Side-chain requirements of a nanobody interface with a periplasmic binding protein

A site that combines an exposed strand, hydrophobic side chains and scattered charges poses a mixed chemical problem: a binder must cover the nonpolar surface while replacing the hydrogen bonds that nearby polar groups made with water. The site examined here belonged to a periplasmic binding protein domain-containing protein from an Acidobacteriota bacterium, and the binder was a 125-residue nanobody. All structures were computed, and every effect reported reflects a model's assessment of the interface rather than a measurement.

Target sequence: MICRMKRLRVVVSLITQDNDFQVEQAAAAEDAARKLGVDVEILYADSDSIQQSQQVLSFVKAKPESRPDGIILEPVGGPALPQVARAAVAENIAWVVLNRDIGYVKELRNKFSAPFFL

Starting nanobody: QVQLQESGGGTVQPGGSLKLSCSAAPEIASSSYIMGWFRQAPGQEREFVAGIFWDVGFTYYADSVKGRFTISRDNAMNAVYLQMNSVKAEDTAVYYCAARRLFRQSRSAEYYDYWGQGTQVTVSS

Co-folded model of the target and the binder:
């Protein structure tokens, strides 16, 4: 098959944009995406879990040309609303949570196999 | 063909207000794009001012303008606006409308594929 498929598109949702750790984290995500041939869009929740949920849900419900293939989440608060995770999985969007191992993510990770295997 | 065109520049007193407009060709004013404003003062590099995700509607701002400037869009007019309030002398610059595709995250000018010709804003005391 001649591959004319689009590059995978990933939304990376980070807690905040400060001058220290978060700048390095964003740069590392962009560098990793370049090496893997993945296109990224980085979002910042400004330490507001409601804003984070709204941003991510907007991409889950976006038109096909704006919709990501995967979402990597650094949750502002505890488990990052499981309803958003379920909505993403229902749309076949890969769902990865950083810095935490949240119980519902184990069940959903069976669907995360393709975009992030190295 | 011209794909982005700015208007509304001019002279404004410090503390005053001015509204810039950017007309976008229909193929750019679509769900796959992020529209933004950059500015360039003489002898300076072009710097990011504000951006808006066309489809999902998020806005974001450079720290130097946050709380003073507001970016907005008009889907019917295929237009993006920059409302400049409480302007300062350091806001004097040529303002450019620009567009990039979604999933090319960066506020850097090098990631923007489309540019207007610029409109001068002069803050004069």
């Amino acid at each position: 098959m001649i591959c004319r498929m689009k590059r995978l598109r990933v939304v990376v949702s980070l807690i905040t944009q400060d001058n220290d750790f978060q700048v390095e984290q964003a740069a590392a995500a962009e560098d990793a995406a370049r090496k893997l041939g993945v296109d990224v869009e980085i979002l910042y929740a400004d330490s507001d879990s409601i804003q984070q949920s709204q941003q991510v849900l907007s991409f889950v419900k976006a038109k096909p040309e704006s919709r990501p293939d995967g979402i990597i989440l650094e949750p502002v608060g505890g488990p990052a609303l499981p309803q958003v995770a379920r909505a993403a999985v229902a749309e076949n969007i890969a769902w990865v949570v950083l810095n935490r191992d949240i119980g519902y993510v184990k069940e959903l990770r069976n669907k995360f196999s393709a975009p992030f295997f190295l | 063909q011209v794909q982005l065109q700015e208007s509304g520049g001019g002279t404004v007193q410090p503390g005053g207000s001015l509204k810039l407009s950017c007309s976008a060709a229909p193929e750019i004013a679509s769900s796959s794009y992020i529209m933004g404003w950059f500015r360039q003062a003489p002898g300076q590099e072009r710097e990011f001012v504000a951006g808006i995700f066309w489809d999902v509607g998020f806005t974001y701002y450079a720290d130097s303008v946050k709380g003073r400037f507001t970016i907005s869009r008009d889907n019917a007019m295929n237009a993006v606006y920059l409302q400049m309030n409480s302007v300062k002398a350091e806001d004097t610059a040529v303002y450019y409308c620009a567009a990039r595709r979604l999933f090319r995250q960066s506020r850097s000018a090098e990631y923007y594929d489309y540019w207007g010709q610029g409109t001068q804003v002069t803050v004069s005391s």

Residues were numbered sequentially along each chain, without an antibody numbering scheme. Initially, the binder's CDR3 lay against the target strand spanning Asp39 to Ile42, CDR2 met the helix bearing Gln55 and Phe59, and CDR1 reached the loop at Glu65 and Ser66. Each design carried several changes to the nanobody and was compared with the parent, the best design up to that point.

Design 1. S32V/F103V was predicted to weaken binding greatly. In CDR3, Phe103 had lain across the target's Arg9 to Val11, Asp39 to Glu41, Phe59 and Pro68, whereas Ser32 in CDR1 only grazed Glu65 and Ser66. The variant could not be placed confidently. Valine probably covered too little of the ring's surface, although branching at position 32 may also have interfered.

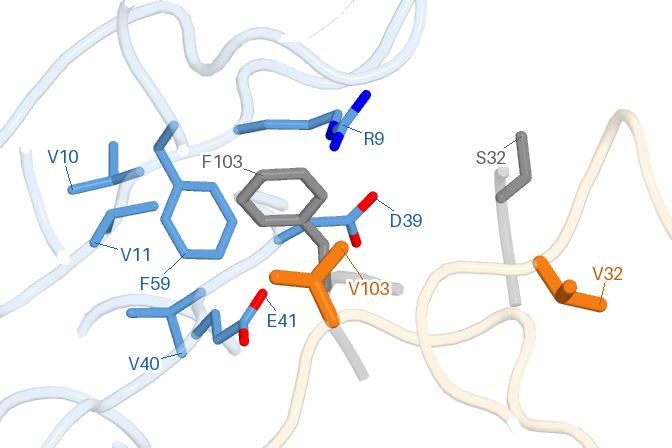
F103V and S32V near target Arg9 to Val11, Asp39 to Glu41 and Phe59, with old side chains gray, new ones orange and target residues blue. Each close-up shows one of several predicted models, with close polar atoms joined by dashes; the description keeps to bonds found in a majority of the models.

Design 2. With S32G/Q105S, predicted affinity was higher. Gly32 formed a backbone hydrogen bond to target Ser66, perhaps because glycine let the loop approach more closely. In CDR3, Ser105 retained the main-chain bond that Gln105 had made with target Val40 but shed its packing against Glu41 and Ile42, suggesting that a long side chain was unnecessary. This design became the parent.

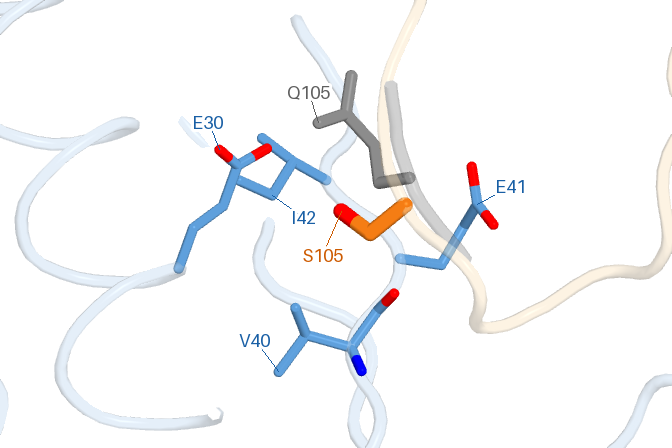
Q105S beside target Glu30, Val40, Glu41 and Ile42.

Design 3. F58Y/L102I was predicted to strengthen binding. In CDR2, Tyr58 kept the contacts with target Leu43 and Gln55 and added a hydrogen bond to the Tyr44 backbone, while Ile102 in CDR3 stayed against Glu41 and Ser66. Both left target Phe59, and binder Phe53 lost Leu43. The new bond may have outweighed the lost packing, and both changes were carried forward.

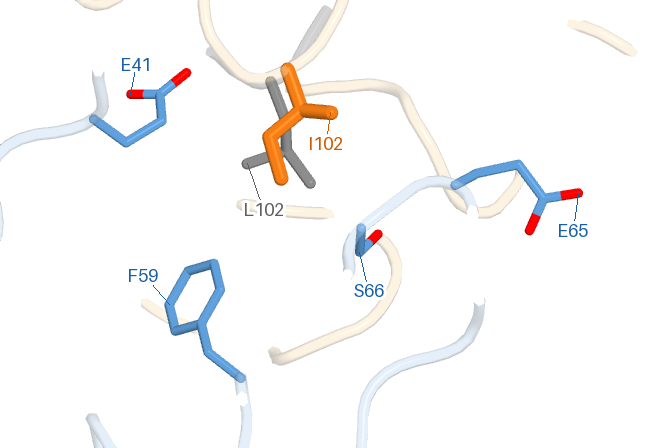
L102I among target Glu41, Phe59, Glu65 and Ser66.

Design 4. Predicted binding was weaker for F53Y/R100H/R107Q. Tyr53 in CDR2 added a hydrogen bond to target Glu41, but His100 in CDR3 gave up the salt bridge that arginine had made with the same carboxylate. Position 107 had no steady contact in either design. Histidine is shorter and mostly neutral, so the missing ion pair was the likeliest cost.

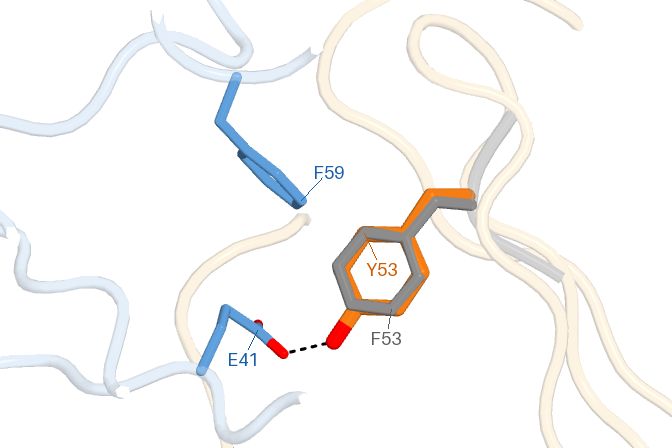
F53Y beside target Glu41 and Phe59.

Design 5. For V56H/Y111R, predicted affinity was lower. His56 in CDR2 rested on target Ser58 and Phe59 as valine had, and CDR3 position 111 remained without a steady partner. Elsewhere, binder Ile102 and Phe103 gained contact with Phe59, but Ser31 and Tyr58 lost their hydrogen bonds to the target. The larger, more polar imidazole may have shifted the neighbouring loops.

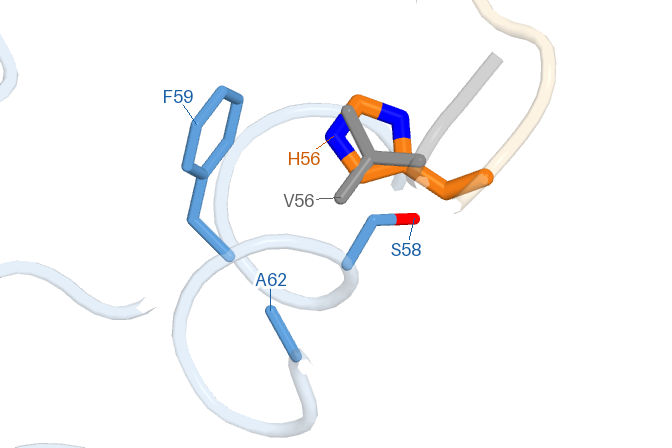
V56H against target Ser58, Phe59 and Ala62.

Design 6. Y58W/F103L gave much weaker predicted binding, with no reliable model of the complex. Tryptophan removed the hydroxyl from the tyrosine that had bonded to the backbone of target Tyr44. Leucine remained hydrophobic but lacked the broad, flat face that Phe103 had presented to the target's strands and loop. Either change could have been responsible.

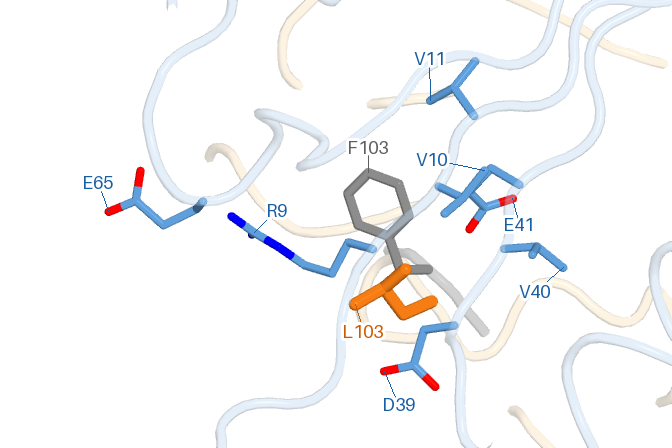
F103L superimposed on the parent's pose, near target Arg9 to Val11, Asp39 to Glu41 and Glu65.

Design 7. Predicted affinity was far lower with S31V/V56Y/F103M, and the binding orientation was again uncertain. Valine in CDR1 could not reproduce Ser31's hydrogen bond to target Glu65, and Tyr56 added bulk beside Ser58 and Phe59. Flexible methionine was another nonaromatic replacement for Phe103, so the result was consistent with a need for the ring, without isolating it.

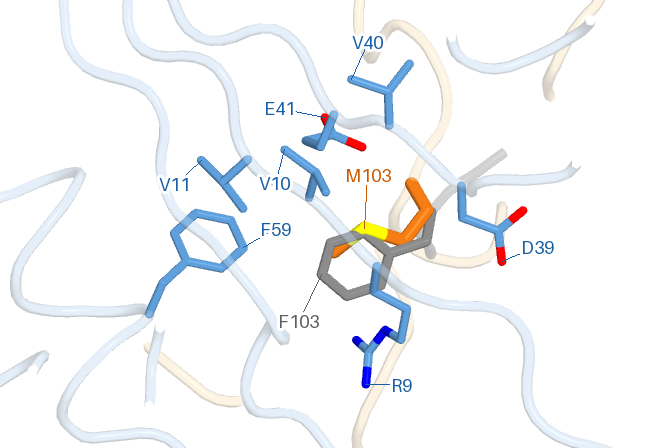
F103M near target Arg9 to Val11, Asp39 to Glu41 and Phe59.

Design 8. G32V/Y58S was predicted to weaken binding severely and yielded no dependable placement. Serine was probably too short to replace Tyr58 against target Leu43, Gln55 and the Tyr44 backbone. Valine, as in design 1, introduced a branched side chain at position 32, where glycine had bonded to target Ser66. Lost packing and crowding were both plausible.

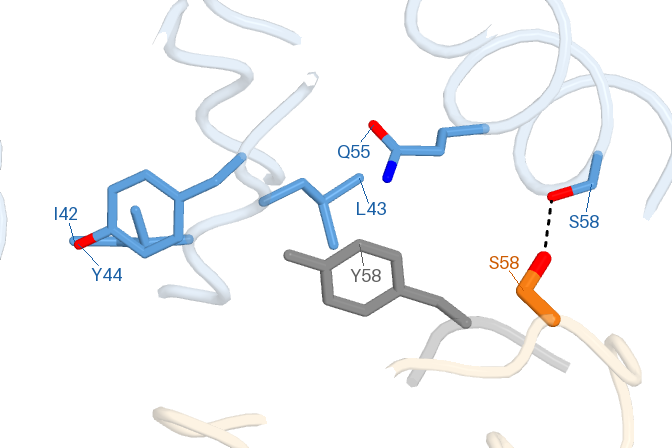
Y58S near target Ile42 to Tyr44, Gln55 and Ser58.

Design 9. S31R/F53Y/D55Q led to lower predicted affinity. Arg31 brought a positive charge close to target Lys63 and lacked serine's bond to Glu65. Gln55 in CDR2 kept aspartate's hydrogen bond to target Ser66 but lost the one to the Lys63 backbone, and binder Gly32 also lost its bond. Tyr53 again engaged Glu41, apparently without offsetting the repulsion and lost bonds.

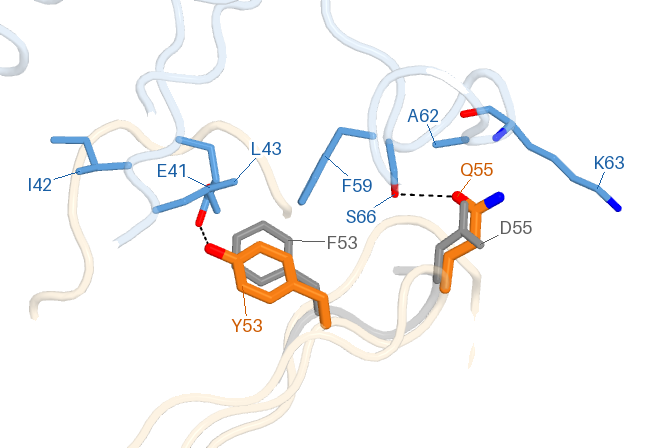
D55Q and F53Y near target Glu41, Leu43, Phe59, Ala62, Lys63 and Ser66.

Design 10. Predicted binding was stronger with F53Y/Y58I/R107N. Tyr53 bonded to target Glu41 and packed against both Leu43 and Phe59. Ile58 covered target Gln55 and Phe59, while binder Tyr60 took over the former Tyr58 contacts with Leu43 and the Tyr44 backbone. The compact isoleucine may have made room for this rearrangement; Asn107 had no steady contact. All three changes entered the parent.

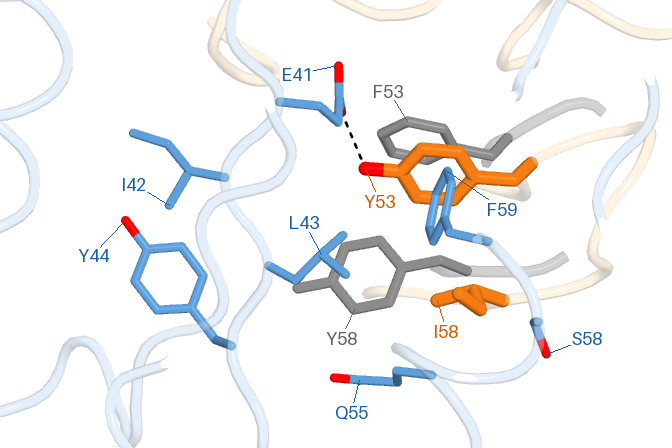
F53Y and Y58I against target Glu41 to Tyr44, Gln55, Ser58 and Phe59.

Design 11. S30L/I34A/T59P left predicted affinity essentially unchanged. Position 30 in CDR1 and position 59 in CDR2 had no lasting target contact before or after, and alanine removed only the marginal contact of Ile34 with target Glu41. Binder Asp55 moved from target Lys63 toward the like-charged Glu65 without an evident net penalty. The parent was retained.

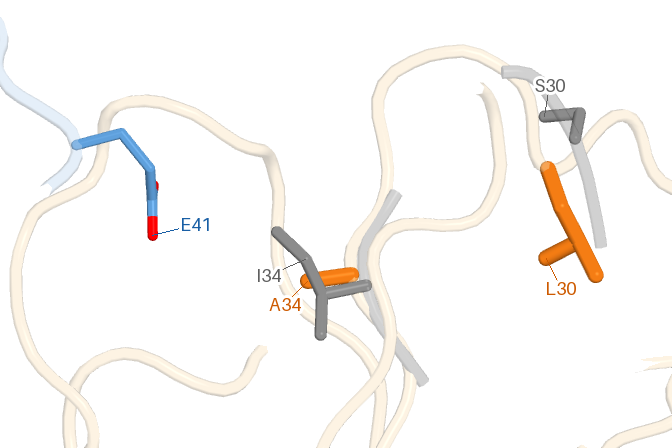
I34A and S30L, shown with target Glu41.

Design 12. G32T/I58Y was predicted to weaken binding. Thr32 touched target Glu65 but lost glycine's backbone bond to Ser66, which binder Ser31 took up. Tyr58 bonded to target Gln55 but left Phe59, and binder Tyr60 lost its hold on Tyr44. Tyrosine had featured in the gain of design 3, but here it may have competed with Tyr60 for space.

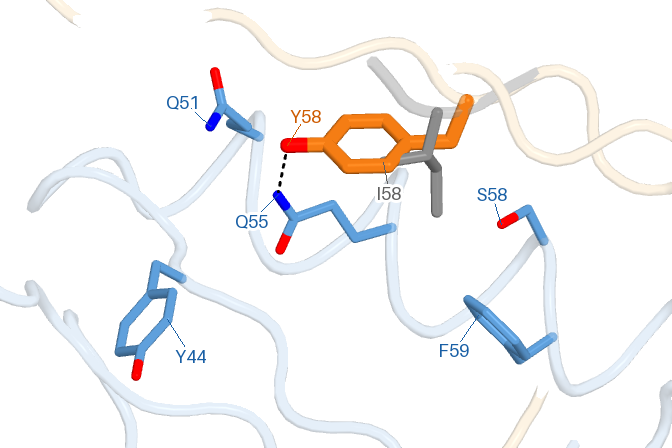
I58Y near target Tyr44, Gln55, Ser58 and Phe59.

Design 13. With Y53R/I102V, predicted affinity was much lower. Despite its complementary charge, Arg53 did not pair with target Glu41; it bonded to the backbone of target Ser58 and left Leu43. The shorter Val102 lost Glu41 and Phe59, keeping only Ser66, and binder Asp55 withdrew from Lys63. Both changes thus removed packing around Glu41, which probably loosened the centre of the interface.

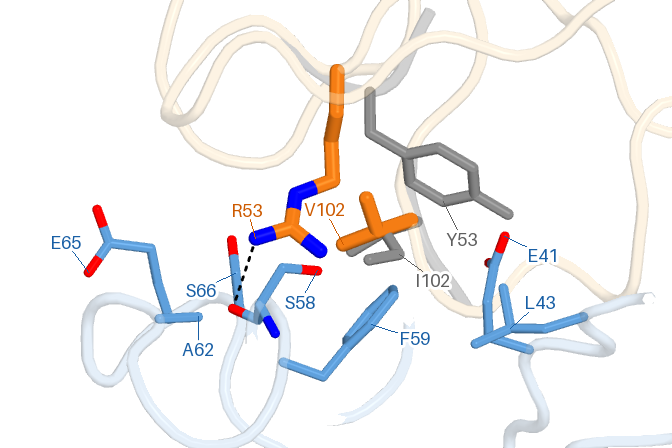
Y53R and I102V near target Glu41, Leu43, Ser58, Phe59 and Ser66.

Design 14. S31A/I58M/S106Y gave weaker predicted binding. Ala31 had no hydroxyl to offer target Glu65. Met58 kept isoleucine's contacts and extended to target Leu43, while binder Tyr60 lost both Leu43 and Tyr44, suggesting displacement by the longer side chain. In CDR3, Tyr106 packed against target Glu30, which serine had only brushed, but this apparently did not repay the lost hydrogen bonds.

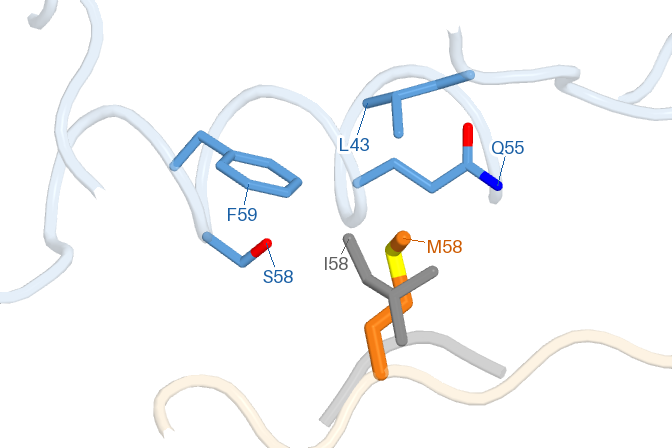
I58M against target Leu43, Gln55, Ser58 and Phe59.

Design 15. Predicted binding was about the same with S31D/D55E/F103W. Trp103 preserved nearly all of phenylalanine's contacts and added a hydrogen bond to the backbone of target Glu65. Asp31 exchanged serine's bond to Glu65 for a salt bridge with target Lys63, and Glu55 kept aspartate's bonds to Lys63 and Ser66. Binder Tyr60 disengaged, possibly cancelling the gains. The parent was kept, although a second aromatic residue had been tolerated at position 103.

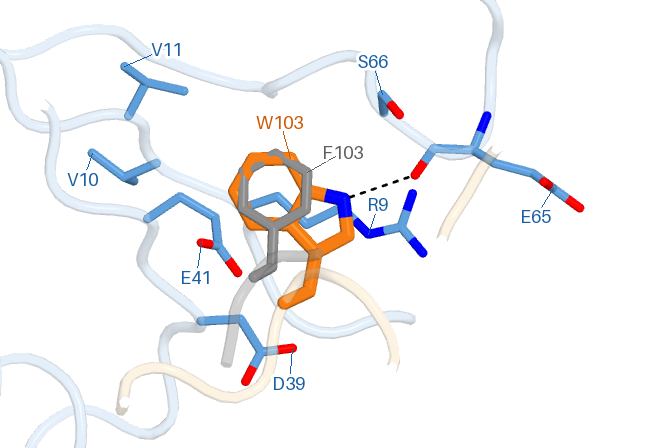
F103W near target Arg9 to Val11, Asp39, Glu41, Glu65 and Ser66.

Design 16. Restoring two starting residues, I58F/S105Q, resulted in lower predicted affinity. Phe58 added contact with target Leu43, and Gln105 added packing on Val40 while retaining the main-chain bonds to Val40 and Ile42. Binder Ser31 lost its hydrogen bond to target Glu65. These contacts explained the decline only partly, but more packing did not mean stronger predicted binding.

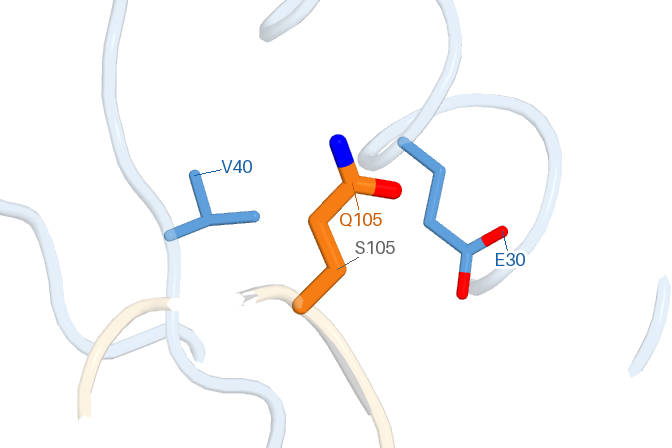
S105Q beside target Glu30 and Val40.

Design 17. I102V/S105D was predicted to weaken binding. Asp105 placed a carboxylate near target Glu30 and lost the main-chain bond to Ile42, so repulsion may have disturbed the strand pairing. Val102 kept target Glu41 but lost Phe59 and Ser66, and binder Asp55 also left Ser66. As in design 13, valine appeared too small to span this space.

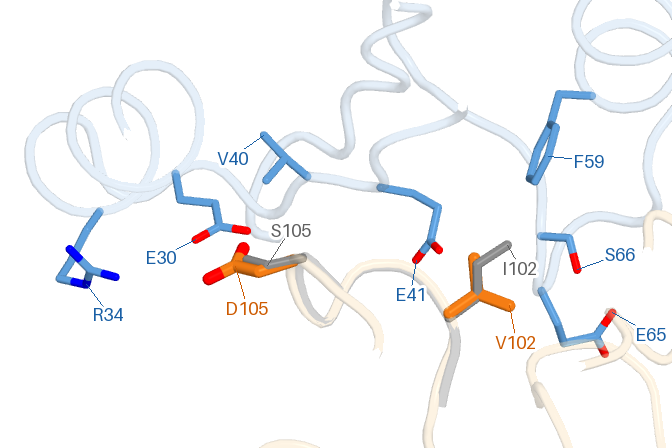
S105D and I102V near target Glu30, Val40, Glu41, Phe59 and Ser66.

Design 10 was the best overall. It differed from the starting nanobody by S32G/F53Y/F58I/L102I/Q105S/R107N, its interface was modelled confidently, and its predicted affinity was far higher.

Final nanobody: QVQLQESGGGTVQPGGSLKLSCSAAPEIASSGYIMGWFRQAPGQEREFVAGIYWDVGITYYADSVKGRFTISRDNAMNAVYLQMNSVKAEDTAVYYCAARRIFRSSNSAEYYDYWGQGTQVTVSS

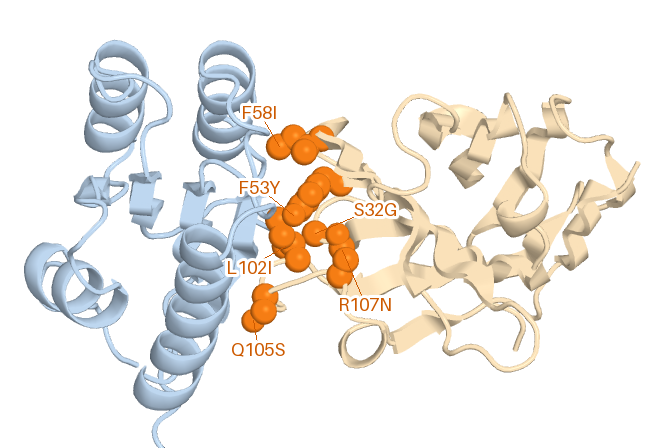
The final complex, with the target pale blue, the binder pale orange and side chains that differ from the start as orange spheres.

Because no change was examined alone, the target's preferences remained inferences. The predictions favored an aromatic residue at binder position 103, lying across the target's strands, and a small, uncharged Ser105 pairing through its backbone with Val40 and Ile42. Target Glu41 was best served by a salt bridge from Arg100, a hydrogen bond from Tyr53 and packing from Ile102. Around target Phe59, the predictions favored compact, hydrophobic Val56 and Ile58, with binder Tyr60 free to reach Leu43 and Tyr44. The target loop from Lys63 to Ser66 suited glycine at binder position 32, serine or aspartate at 31, and an acidic residue at 55.

The predictions argued against nonaromatic residues at binder position 103, branching at 32, valine at 102, arginine at 53 and bulk at 56. They also disfavored losing Arg100, enlarging Ile58 once Tyr60 was engaged, and placing like charges beside target Lys63 or Glu30.